Engineer: The surface this nanobody covers on its target, a tail assembly chaperone, is mostly helical, with a hydrophobic patch bordered by acidic loops.

The target sequence is MSNVFTLDSLREEADKTFAPVKVELSDGSHVTLRNLLRLAKNDRKKVLATLETLRSDEDKEGKTLDEIDTMVDAVTEVLKVVAGKDATKLVKELDGDLGMLMGVLNHWLEETAPGEAQNSPA

The starting nanobody is QLQLVESGGGLVQAGGSMRLSCAASGFTFSYKMGWHRQAPGKQRELVAKIVLVLPSYDDSVKGRFTISRDNTKNTVYLQMNSLKVEDTAVYYCAAKVFGKTEVTQYWGQGTQVTVSS

Backbone model:
Amino acid sequence: MSNVFTLDSLREEADKTFAPVKVELSDGSHVTLRNLLRLAKNDRKKVLATLETLRSDEDKEGKTLDEIDTMVDAVTEVLKVVAGKDATKLVKELDGDLGMLMGVLNHWLEETAPGEAQNSPA
Amino acid sequence: QLQLVESGGGLVQAGGSMRLSCAASGFTFSYKMGWHRQAPGKQRELVAKIVLVLPSYDDSVKGRFTISRDNTKNTVYLQMNSLKVEDTAVYYCAAKVFGKTEVTQYWGQGTQVTVSS
């Protein structure tokens, strides 16, 4: 037993550690947002690049409507990537509302953060 | 309706530590919160911000100051260690809130931090 592990047992542990986030929509249905570390490599790179852009882009005062639309598009694309098959349903519910989009993104980040970042402050 | 209230300021000797708090009321989520400071006769400058879960710092405070937030209490903190006389300033909390097509910036009233040599 101690010298053997199965790929199924390793997969089960990974599924628990990197569990998806469930979001309940207004009609009571649910969508699933995949964990950051369960994304394909190129998708993960795109998500991380967008997050860094959001962190650094906020240094100047005010934003034009074009800049706000750019943020809406960027966050929407991240949520489409992480929602996968549920993307259309989620995007329709959020309806380009930047506040809602950022709220969902923030909640997903709080739950999906890698190991040390997944430890909430006590 | 929307308010930010800072607390925790005061007098401290150089090398000491101090923790500022900023309680937000009237909104459920702010994507960006931060701390700015203004010394007498100087322009207000950014000290630290946290965008979603991602902190960033001015170079002058990096390694000495830590920003954190508690979303359940709608509160942001600034832990200031290894304080220097040059850190003396009024510290202001700031928050940005997105509406559907707009961004609004809110400011607190400020709290004085004085670092004596």
């Amino acid at each position: 037993m101690s010298n053997v592990f199965t790929l199924d047992s390793l997969r089960e542990e990974a599924d628990k550690t990197f569990a998806p986030v469930k979001v309940e929509l207004s009609d009571g249905s649910h969508v699933t947002l995949r964990n950051l570390l369960r994304l394909a490599k190129n998708d993960r790179k795109k998500v991380l690049a967008t997050l860094e852009t959001l962190r650094s882009d906020e240094d100047k005062e005010g934003k034009t409507l074009d800049e706000i639309d750019t943020m809406v598009d960027a966050v929407t694309e991240v949520l489409k990537v992480v929602a996968g098959k549920d993307a259309t349903k989620l995007v329709k519910e959020l309806d380009g509302d930047l506040g809602m989009l950022m709220g969902v993104l923030n909640h997903w980040l709080e739950e999906t953060a890698p190991g040390e970042a997944q430890n909430s402050p006590a | 309706q929307l308010q930010l209230v800072e607390s925790g300021g005061g007098l401290v000797q150089a090398g000491g530590s101090m923790r500022l708090s900023c309680a937000a009321s009237g909104f459920t989520f702010s994507y960006k919160m931060g701390w700015h400071r203004q010394a007498p006769g100087k322009q207000r400058e950014l000290v630290a911000k946290i965008v979603l879960v991602l902190p960033s710092y001015d170079d002058s405070v990096k390694g000495r100051f830590t920003i954190s937030r508690d979303n359940t209490k709608n509160t942001v903190y600034l832990q200031m260690n290894s304080l220097k006389v040059e850190d003396t300033a009024v510290y202001y909390c700031a928050a940005k809130v997105f509406g559907k097509t707009e961004v609004t910036q809110y400011w607190g009233q400020g709290t004085q931090v004085t670092v004596s040599s």

How do they meet?

Analyst: Every structure and every effect on binding discussed here is computed, not measured. Numbering runs sequentially along each chain, without an antibody scheme.

From the binder's CDR1, Phe29 and Tyr31 rest on target Met102. In CDR2, Leu52 lies against target Met102, Leu105, Asn106 and Leu109, while Lys49 hydrogen-bonds to the backbone of target Arg55. CDR3 sets Phe98 against target Met71, Leu98 and Met102, and pairs Lys100 with target Asp95. This design is the first incumbent, the best so far, and each candidate adds its mutations to the current incumbent.

Engineer: What do Lys32Tyr in CDR1 and Val97Asp in CDR3 do?

Analyst: They are predicted to be tolerated, with no clear change, so the incumbent stays. Lys32 touches target Glu58 and hydrogen-bonds to its backbone, whereas tyrosine leans on target Asp59. Position 97 has no steady contact either way. Binder Lys100 loses its salt bridge, but new contacts, including one from Lys49 to the target's Asp57 backbone, may compensate.

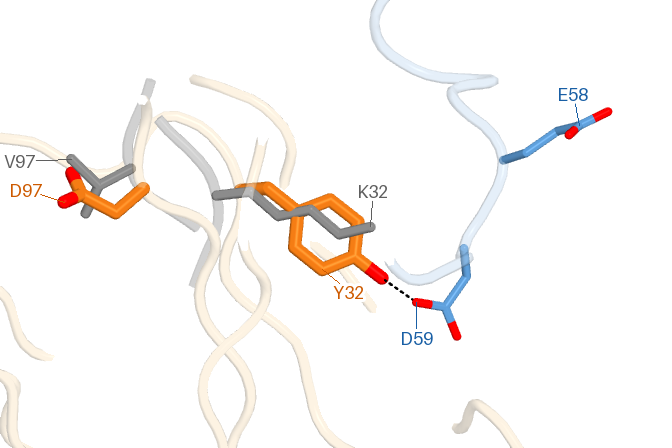
Lys32Tyr and Val97Asp with target Glu58 and Asp59, showing old side chains in gray, new ones in orange and target residues in blue. The close-ups each come from a single predicted structure, whose polar contacts are dashed; the text goes by what most predictions agree on, which may be fewer bonds.

Engineer: And Tyr31Phe in CDR1 with Glu102Gly in CDR3?

Analyst: This pair is predicted to impair binding. Tyr31 sits on target Met102, and Glu102 only grazes target Ile68. The candidate cannot be placed reliably, so its new contacts are unknown. Either the missing hydroxyl or a floppier CDR3 could be responsible.

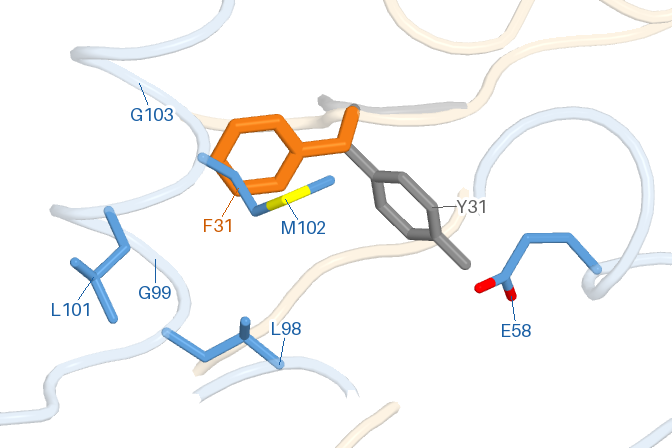
Tyr31Phe laid onto the incumbent's pose, near target Gly99, Met102 and Gly103.

Engineer: What about Tyr31Gln and Glu102His at the same positions?

Analyst: They come out about level in the prediction and are not kept. Glutamine retains target Met102 and adds Asn106, while histidine still just brushes target Ile68. An aromatic ring at binder position 31 therefore seems dispensable here.

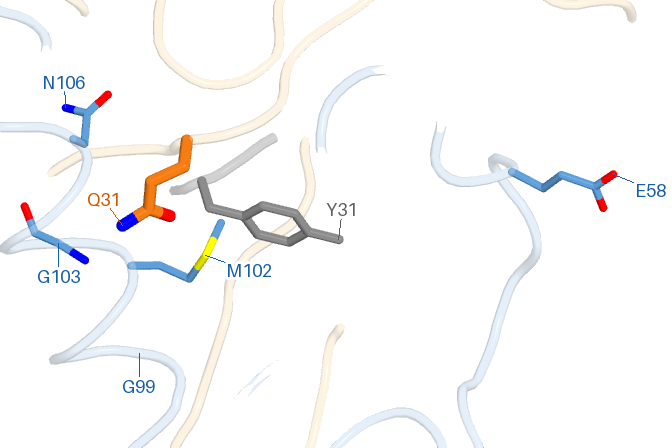
Tyr31Gln with target Met102, Gly103 and Asn106.

Engineer: How does Leu52Asp in CDR2 fare with Val103Lys in CDR3?

Analyst: The combination is computed to be unfavorable, and no dependable pose emerges. Leu52 normally nestles among target Met102, Leu105 and Leu109, and Val103 touches target Ile68. Both mutations bring charge to greasy surfaces, where shedding water is probably costly.

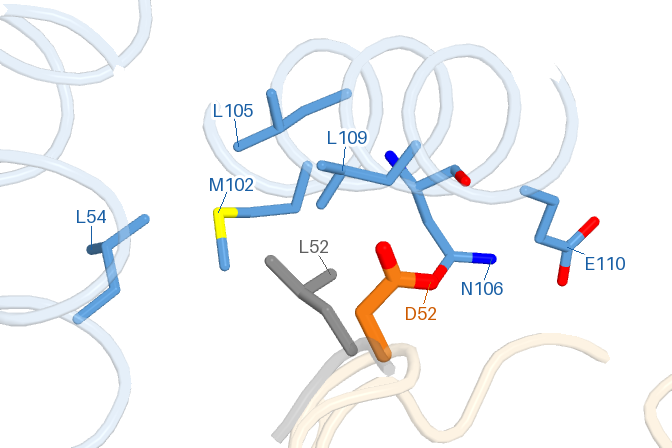
Leu52Asp laid onto the incumbent's pose, among target Met102, Leu105, Asn106 and Leu109.

Engineer: Suppose the mutations are Val51Tyr in CDR2 and Glu102Leu.

Analyst: That candidate comes out behind in the prediction. Val51 lies against target Arg55, while Glu102 is peripheral. Tyrosine may be too bulky for the valine's space, though there is no trustworthy structure to confirm it.

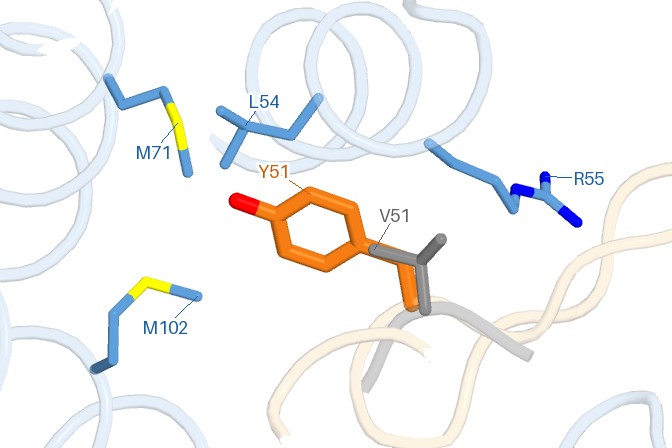
Val51Tyr with target Leu54, Arg55, Met71 and Met102.

Engineer: What follows from Lys49Arg in CDR2 and Phe98Met in CDR3?

Analyst: They are predicted to be tolerated without real gain, leaving the incumbent in place. Arginine keeps the bond to the target's Arg55 backbone, adds one to Asp57 and forms a salt bridge with Asp59. Methionine covers target Met71, Leu98 and Met102, as phenylalanine does. Extra polar contacts do not automatically make a better design.

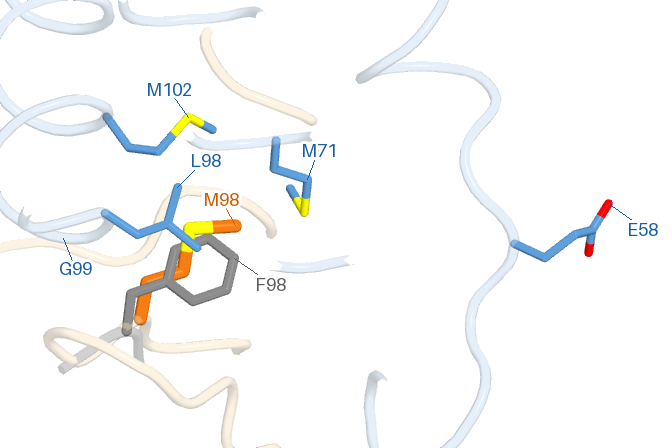
Phe98Met with target Met71, Leu98 and Met102.

Engineer: And Leu52Ile with Pro55Thr, both in CDR2?

Analyst: Together they are predicted to diminish binding, and the pose is uncertain. Isoleucine branches closer to the backbone and may fit less well than leucine between target Met102 and Leu109. Pro55 hardly reaches target Arg55, but its ring may hold the loop in shape.

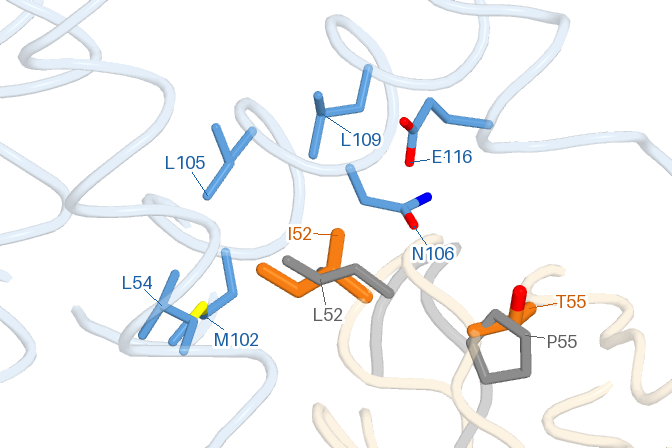
Leu52Ile and Pro55Thr with target Met102, Leu105, Asn106 and Leu109.

Engineer: What if Lys32Tyr is paired with Lys100Ser in CDR3?

Analyst: That is predicted to be damaging, with no reliable placement. Serine cannot reproduce Lys100's salt bridge to target Asp95 and may fall short of Asp97. Since Lys32Tyr is tolerated in the first candidate, suspicion falls on the serine. However, that candidate also loses the bridge, so this contact alone does not explain the result.

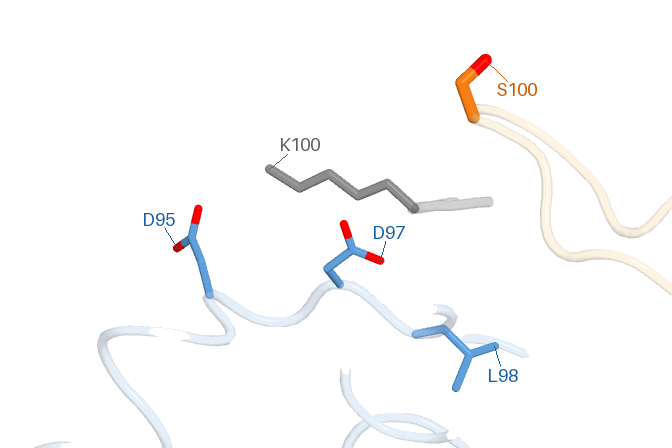
Lys100Ser laid onto the incumbent's pose, beside target Asp95, Asp97 and Leu98.

Engineer: How about Leu52Val and Phe98Trp?

Analyst: They are computed to be unfavorable. Both original side chains press on the hydrophobic patch around target Met102, and their replacements cannot be located with confidence. Valine may leave a gap, tryptophan may crowd its site, or both.

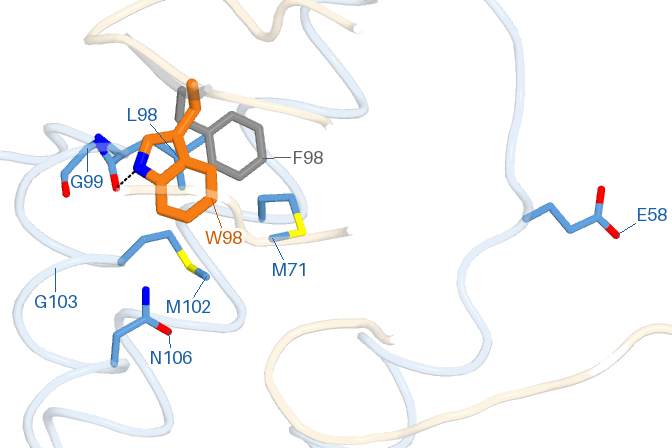
Phe98Trp with target Met71, Leu98, Gly99 and Met102.

Engineer: What happens with Phe98Tyr and Lys100Arg?

Analyst: They are predicted to improve binding, and this candidate becomes the incumbent. Tyrosine preserves the contacts with target Met71, Leu98 and Met102. Where lysine forms a salt bridge only with target Asp95, arginine pairs with both Asp95 and Asp97. It also hydrogen-bonds to the Asp95 backbone, and its own backbone bonds to that of target Leu98. Its broad, positively charged tip plausibly suits this acidic loop, though the two mutations are not separated. Nearby, binder Tyr31 spreads onto target Gly103 and Asn106 as Phe29 recedes.

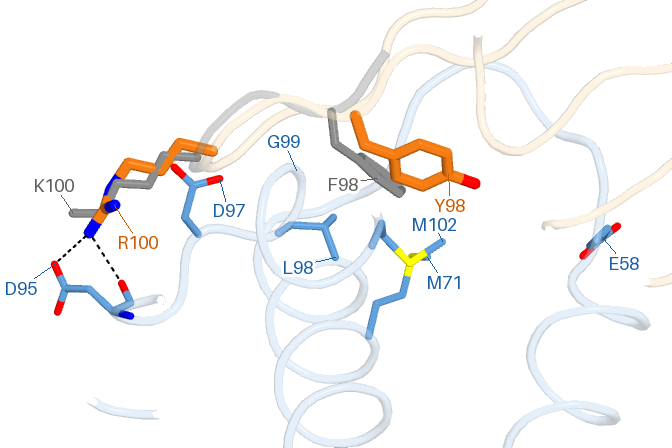
Lys100Arg and Phe98Tyr with target Met71, Asp95, Asp97, Leu98 and Met102.

Engineer: From there, what do Lys96Phe and Glu102Ser in CDR3 do?

Analyst: This candidate comes out ahead in the prediction, and both mutations carry forward. Lys96 hydrogen-bonds to the target's Lys60 backbone but sits close to the like charge of target Lys63. Phenylalanine instead rests against target Asp59, which also gains a salt bridge from binder Lys49. Ser102 merely skims target Ile68 and Leu98. Relief of charge repulsion is a reasonable inference, although the serine may contribute.

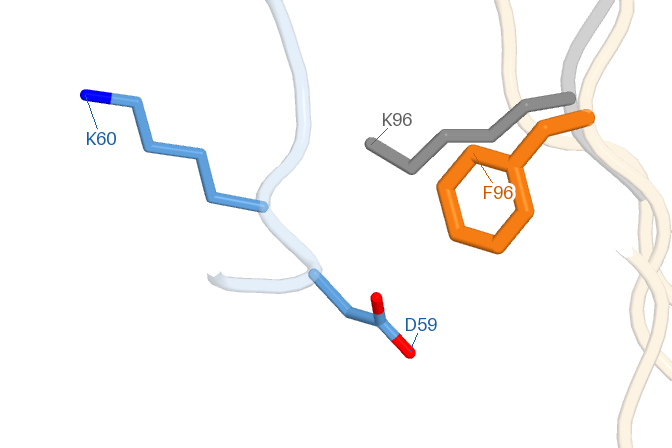
Lys96Phe with target Asp59 and Lys60.

Engineer: And Pro55Gly with Ser102Phe?

Analyst: They are predicted to impair binding severely, leaving no credible pose. In this incumbent, the Pro55 backbone hydrogen-bonds to target Arg55, and glycine may loosen that arrangement. Phenylalanine also adds considerable bulk where serine scarcely meets the target.

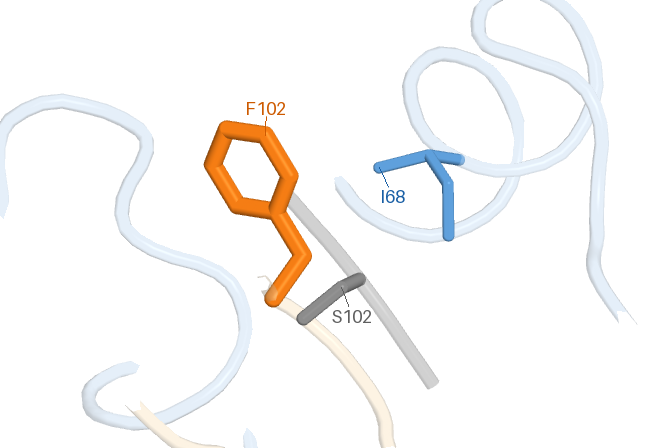
Ser102Phe laid onto the incumbent's pose, near target Ile68.

Engineer: What about Tyr98Phe with Arg100Ser?

Analyst: That candidate comes out far behind in the prediction. Phenylalanine keeps target Leu98 and Met102 and trades Met71 for Gly99. Serine makes no lasting contact, so arginine's whole network with target Asp95, Asp97 and Leu98 disappears. That looks like the larger loss.

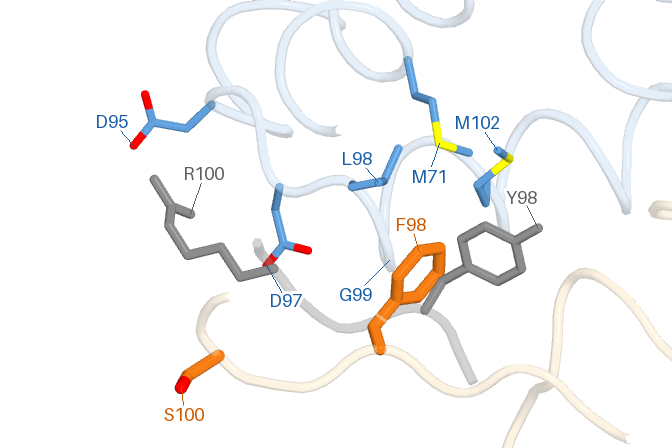
Tyr98Phe and Arg100Ser with target Met71, Asp95, Asp97, Leu98 and Met102.

Engineer: And if Tyr98Phe comes with Tyr31Phe?

Analyst: Removing both hydroxyls is predicted to diminish binding. Position 98 keeps its partners, but Phe31 holds only target Met102, giving up Gly103 and Asn106. Both candidates containing Tyr31Phe fall behind, which suggests that a polar tip helps there, without isolating the effect.

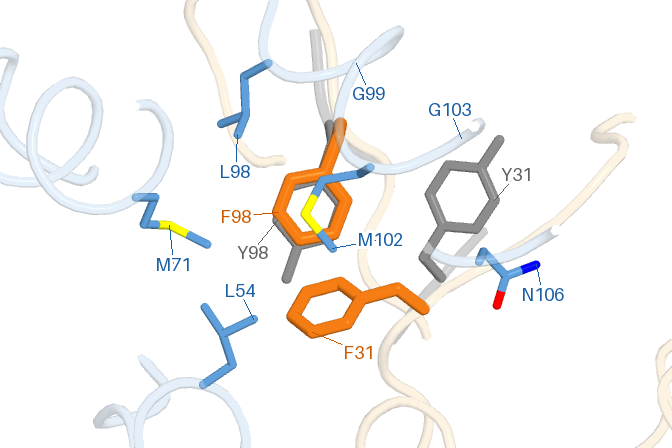
Tyr31Phe and Tyr98Phe with target Met71, Leu98, Met102, Gly103 and Asn106.

Engineer: How do Lys49Leu and Ser102Asn fare?

Analyst: They are computed to be unfavorable. Lys49 bonds to the backbones of target Arg55 and Asp57 and pairs with Asp59. Leucine has neither the charge nor a side-chain hydrogen-bond donor, and it makes no steady contact. Binder Pro55 also loses its bond to target Arg55. Asn102 stays marginal, so the missing lysine is the likelier cause.

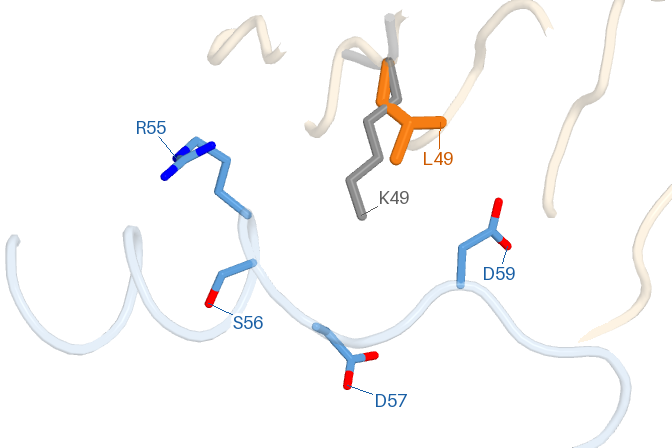
Lys49Leu with target Arg55, Ser56, Asp57 and Asp59.

Engineer: What of Pro55Gln in CDR2 with Gly99Thr in CDR3?

Analyst: The pair is predicted to be damaging. Pro55's backbone bond gives way to glancing contacts with target Arg55, Gln118 and Ser120. Binder Gly99 bonds backbone to backbone with the target's own Gly99, whereas threonine only grazes target Leu98. Such a close approach may leave no room for a side chain, though either mutation could matter.

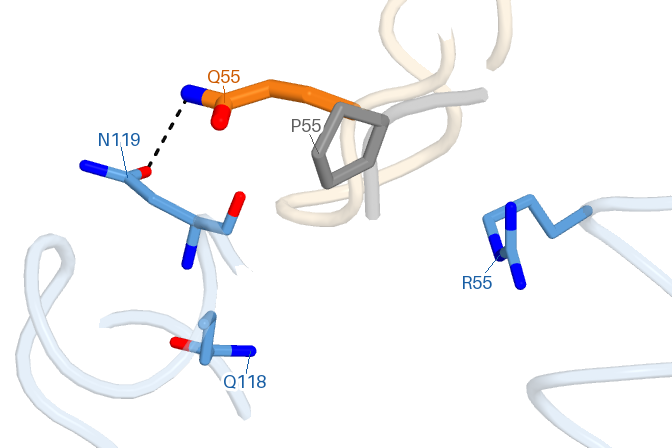
Pro55Gln with target Arg55, Gln118 and Asn119.

Engineer: And Ser30Leu in CDR1 with Val53Tyr in CDR2?

Analyst: These are predicted to boost binding, and both join the incumbent. Val53 touches target Leu109, while the longer tyrosine reaches target Glu110 and Gln118, perhaps covering more of the site's edge. Position 30 has no stable contact before or after, though it could act indirectly. Binder Phe29 also gains target Gly99, and framework Arg69 hydrogen-bonds to target Asn106.

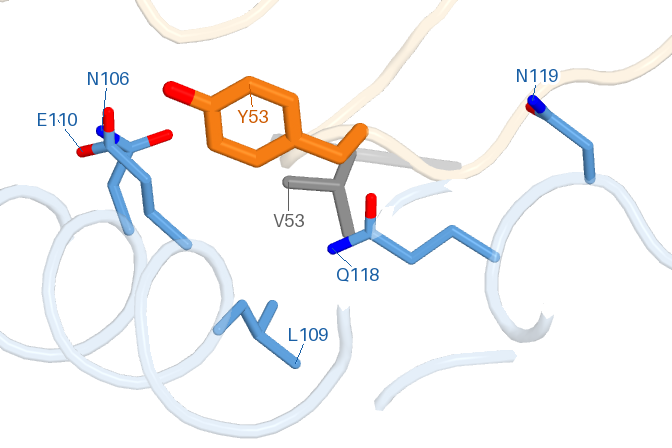
Val53Tyr with target Asn106, Leu109, Glu110 and Gln118.

Engineer: What do Tyr31Ile in CDR1 and Thr101Ile in CDR3 give?

Analyst: They are computed to be strongly unfavorable, and the binder's position is unresolved. Tyr31 spans target Met102, Gly103 and Asn106, while Thr101 only brushes target Leu65 and Ile68. Isoleucine lacks the reach and polar end that tyrosine and glutamine share, which may account for the drop.

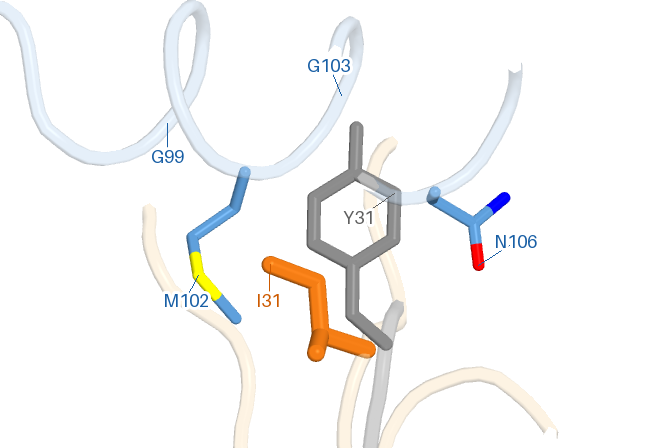
Tyr31Ile laid onto the incumbent's pose, with target Gly99, Met102, Gly103 and Asn106.

Engineer: How about Tyr53Leu with Arg100Thr?

Analyst: They are predicted to diminish binding sharply, with no pose firm enough to read. Leucine may not reach target Glu110 and Gln118 as tyrosine does, and threonine cannot replace arginine's salt bridges to target Asp95 and Asp97. Every candidate that removes the positive charge at position 100 falls behind, though always alongside another mutation.

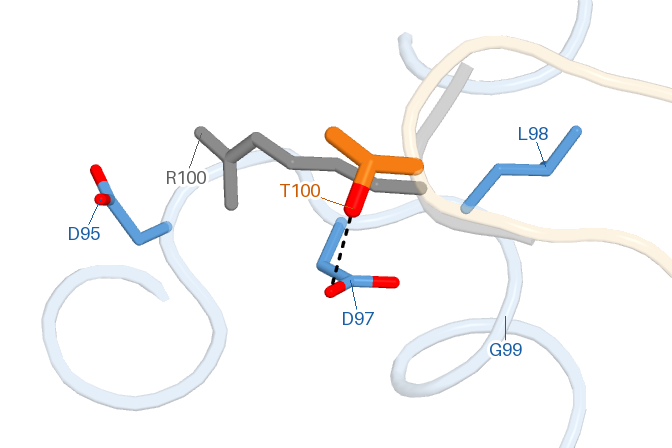
Arg100Thr with target Asp95, Asp97, Leu98 and Gly99.

Engineer: Which design is best overall?

Analyst: It is the incumbent carrying Ser30Leu, Val53Tyr, Lys96Phe, Phe98Tyr, Lys100Arg and Glu102Ser. It comes out far ahead of the start in the prediction, and its interface is modelled with moderate confidence.

Its sequence is QLQLVESGGGLVQAGGSMRLSCAASGFTFLYKMGWHRQAPGKQRELVAKIVLYLPSYDDSVKGRFTISRDNTKNTVYLQMNSLKVEDTAVYYCAAFVYGRTSVTQYWGQGTQVTVSS

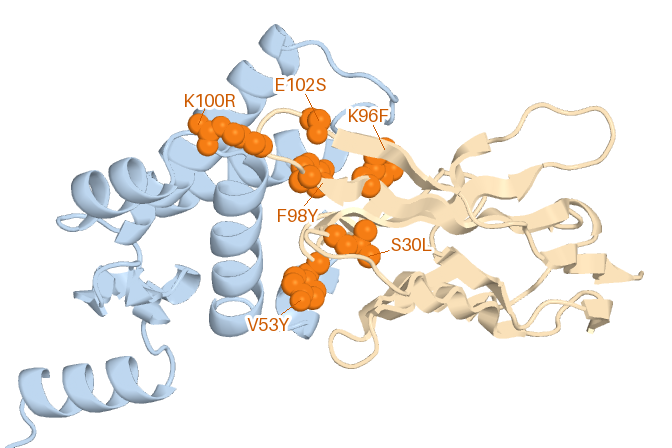
The whole final complex, with the target pale blue, the binder pale orange and the side chains that differ from the start as orange spheres.

Engineer: So what does this target want from a binder?

Analyst: The predictions favor a closely fitted hydrophobic center with positive charges facing the acidic loops. Because the mutations come in pairs, each positional preference is an inference.

Around target Met102, they favor leucine at binder position 52, tyrosine at 98, where phenylalanine and methionine also fit, and a long, polar-tipped residue such as tyrosine at 31. On the flanks, they favor binder Arg100 against target Asp95 and Asp97, and lysine or arginine at 49 against the target's Arg55 to Asp59 stretch. Aromatic rings suit the edges, with binder Tyr53 on target Glu110 and Gln118, and binder Phe96 on target Asp59. Binder Pro55 and Gly99 appear worth keeping for their backbone hydrogen bonds.

The predictions argue against charging or reshaping binder Leu52, putting oversized rings at 51 or 98, making 31 purely hydrophobic, placing a positive charge at 96 beside target Lys63, and stripping the positive charge from 49 or 100.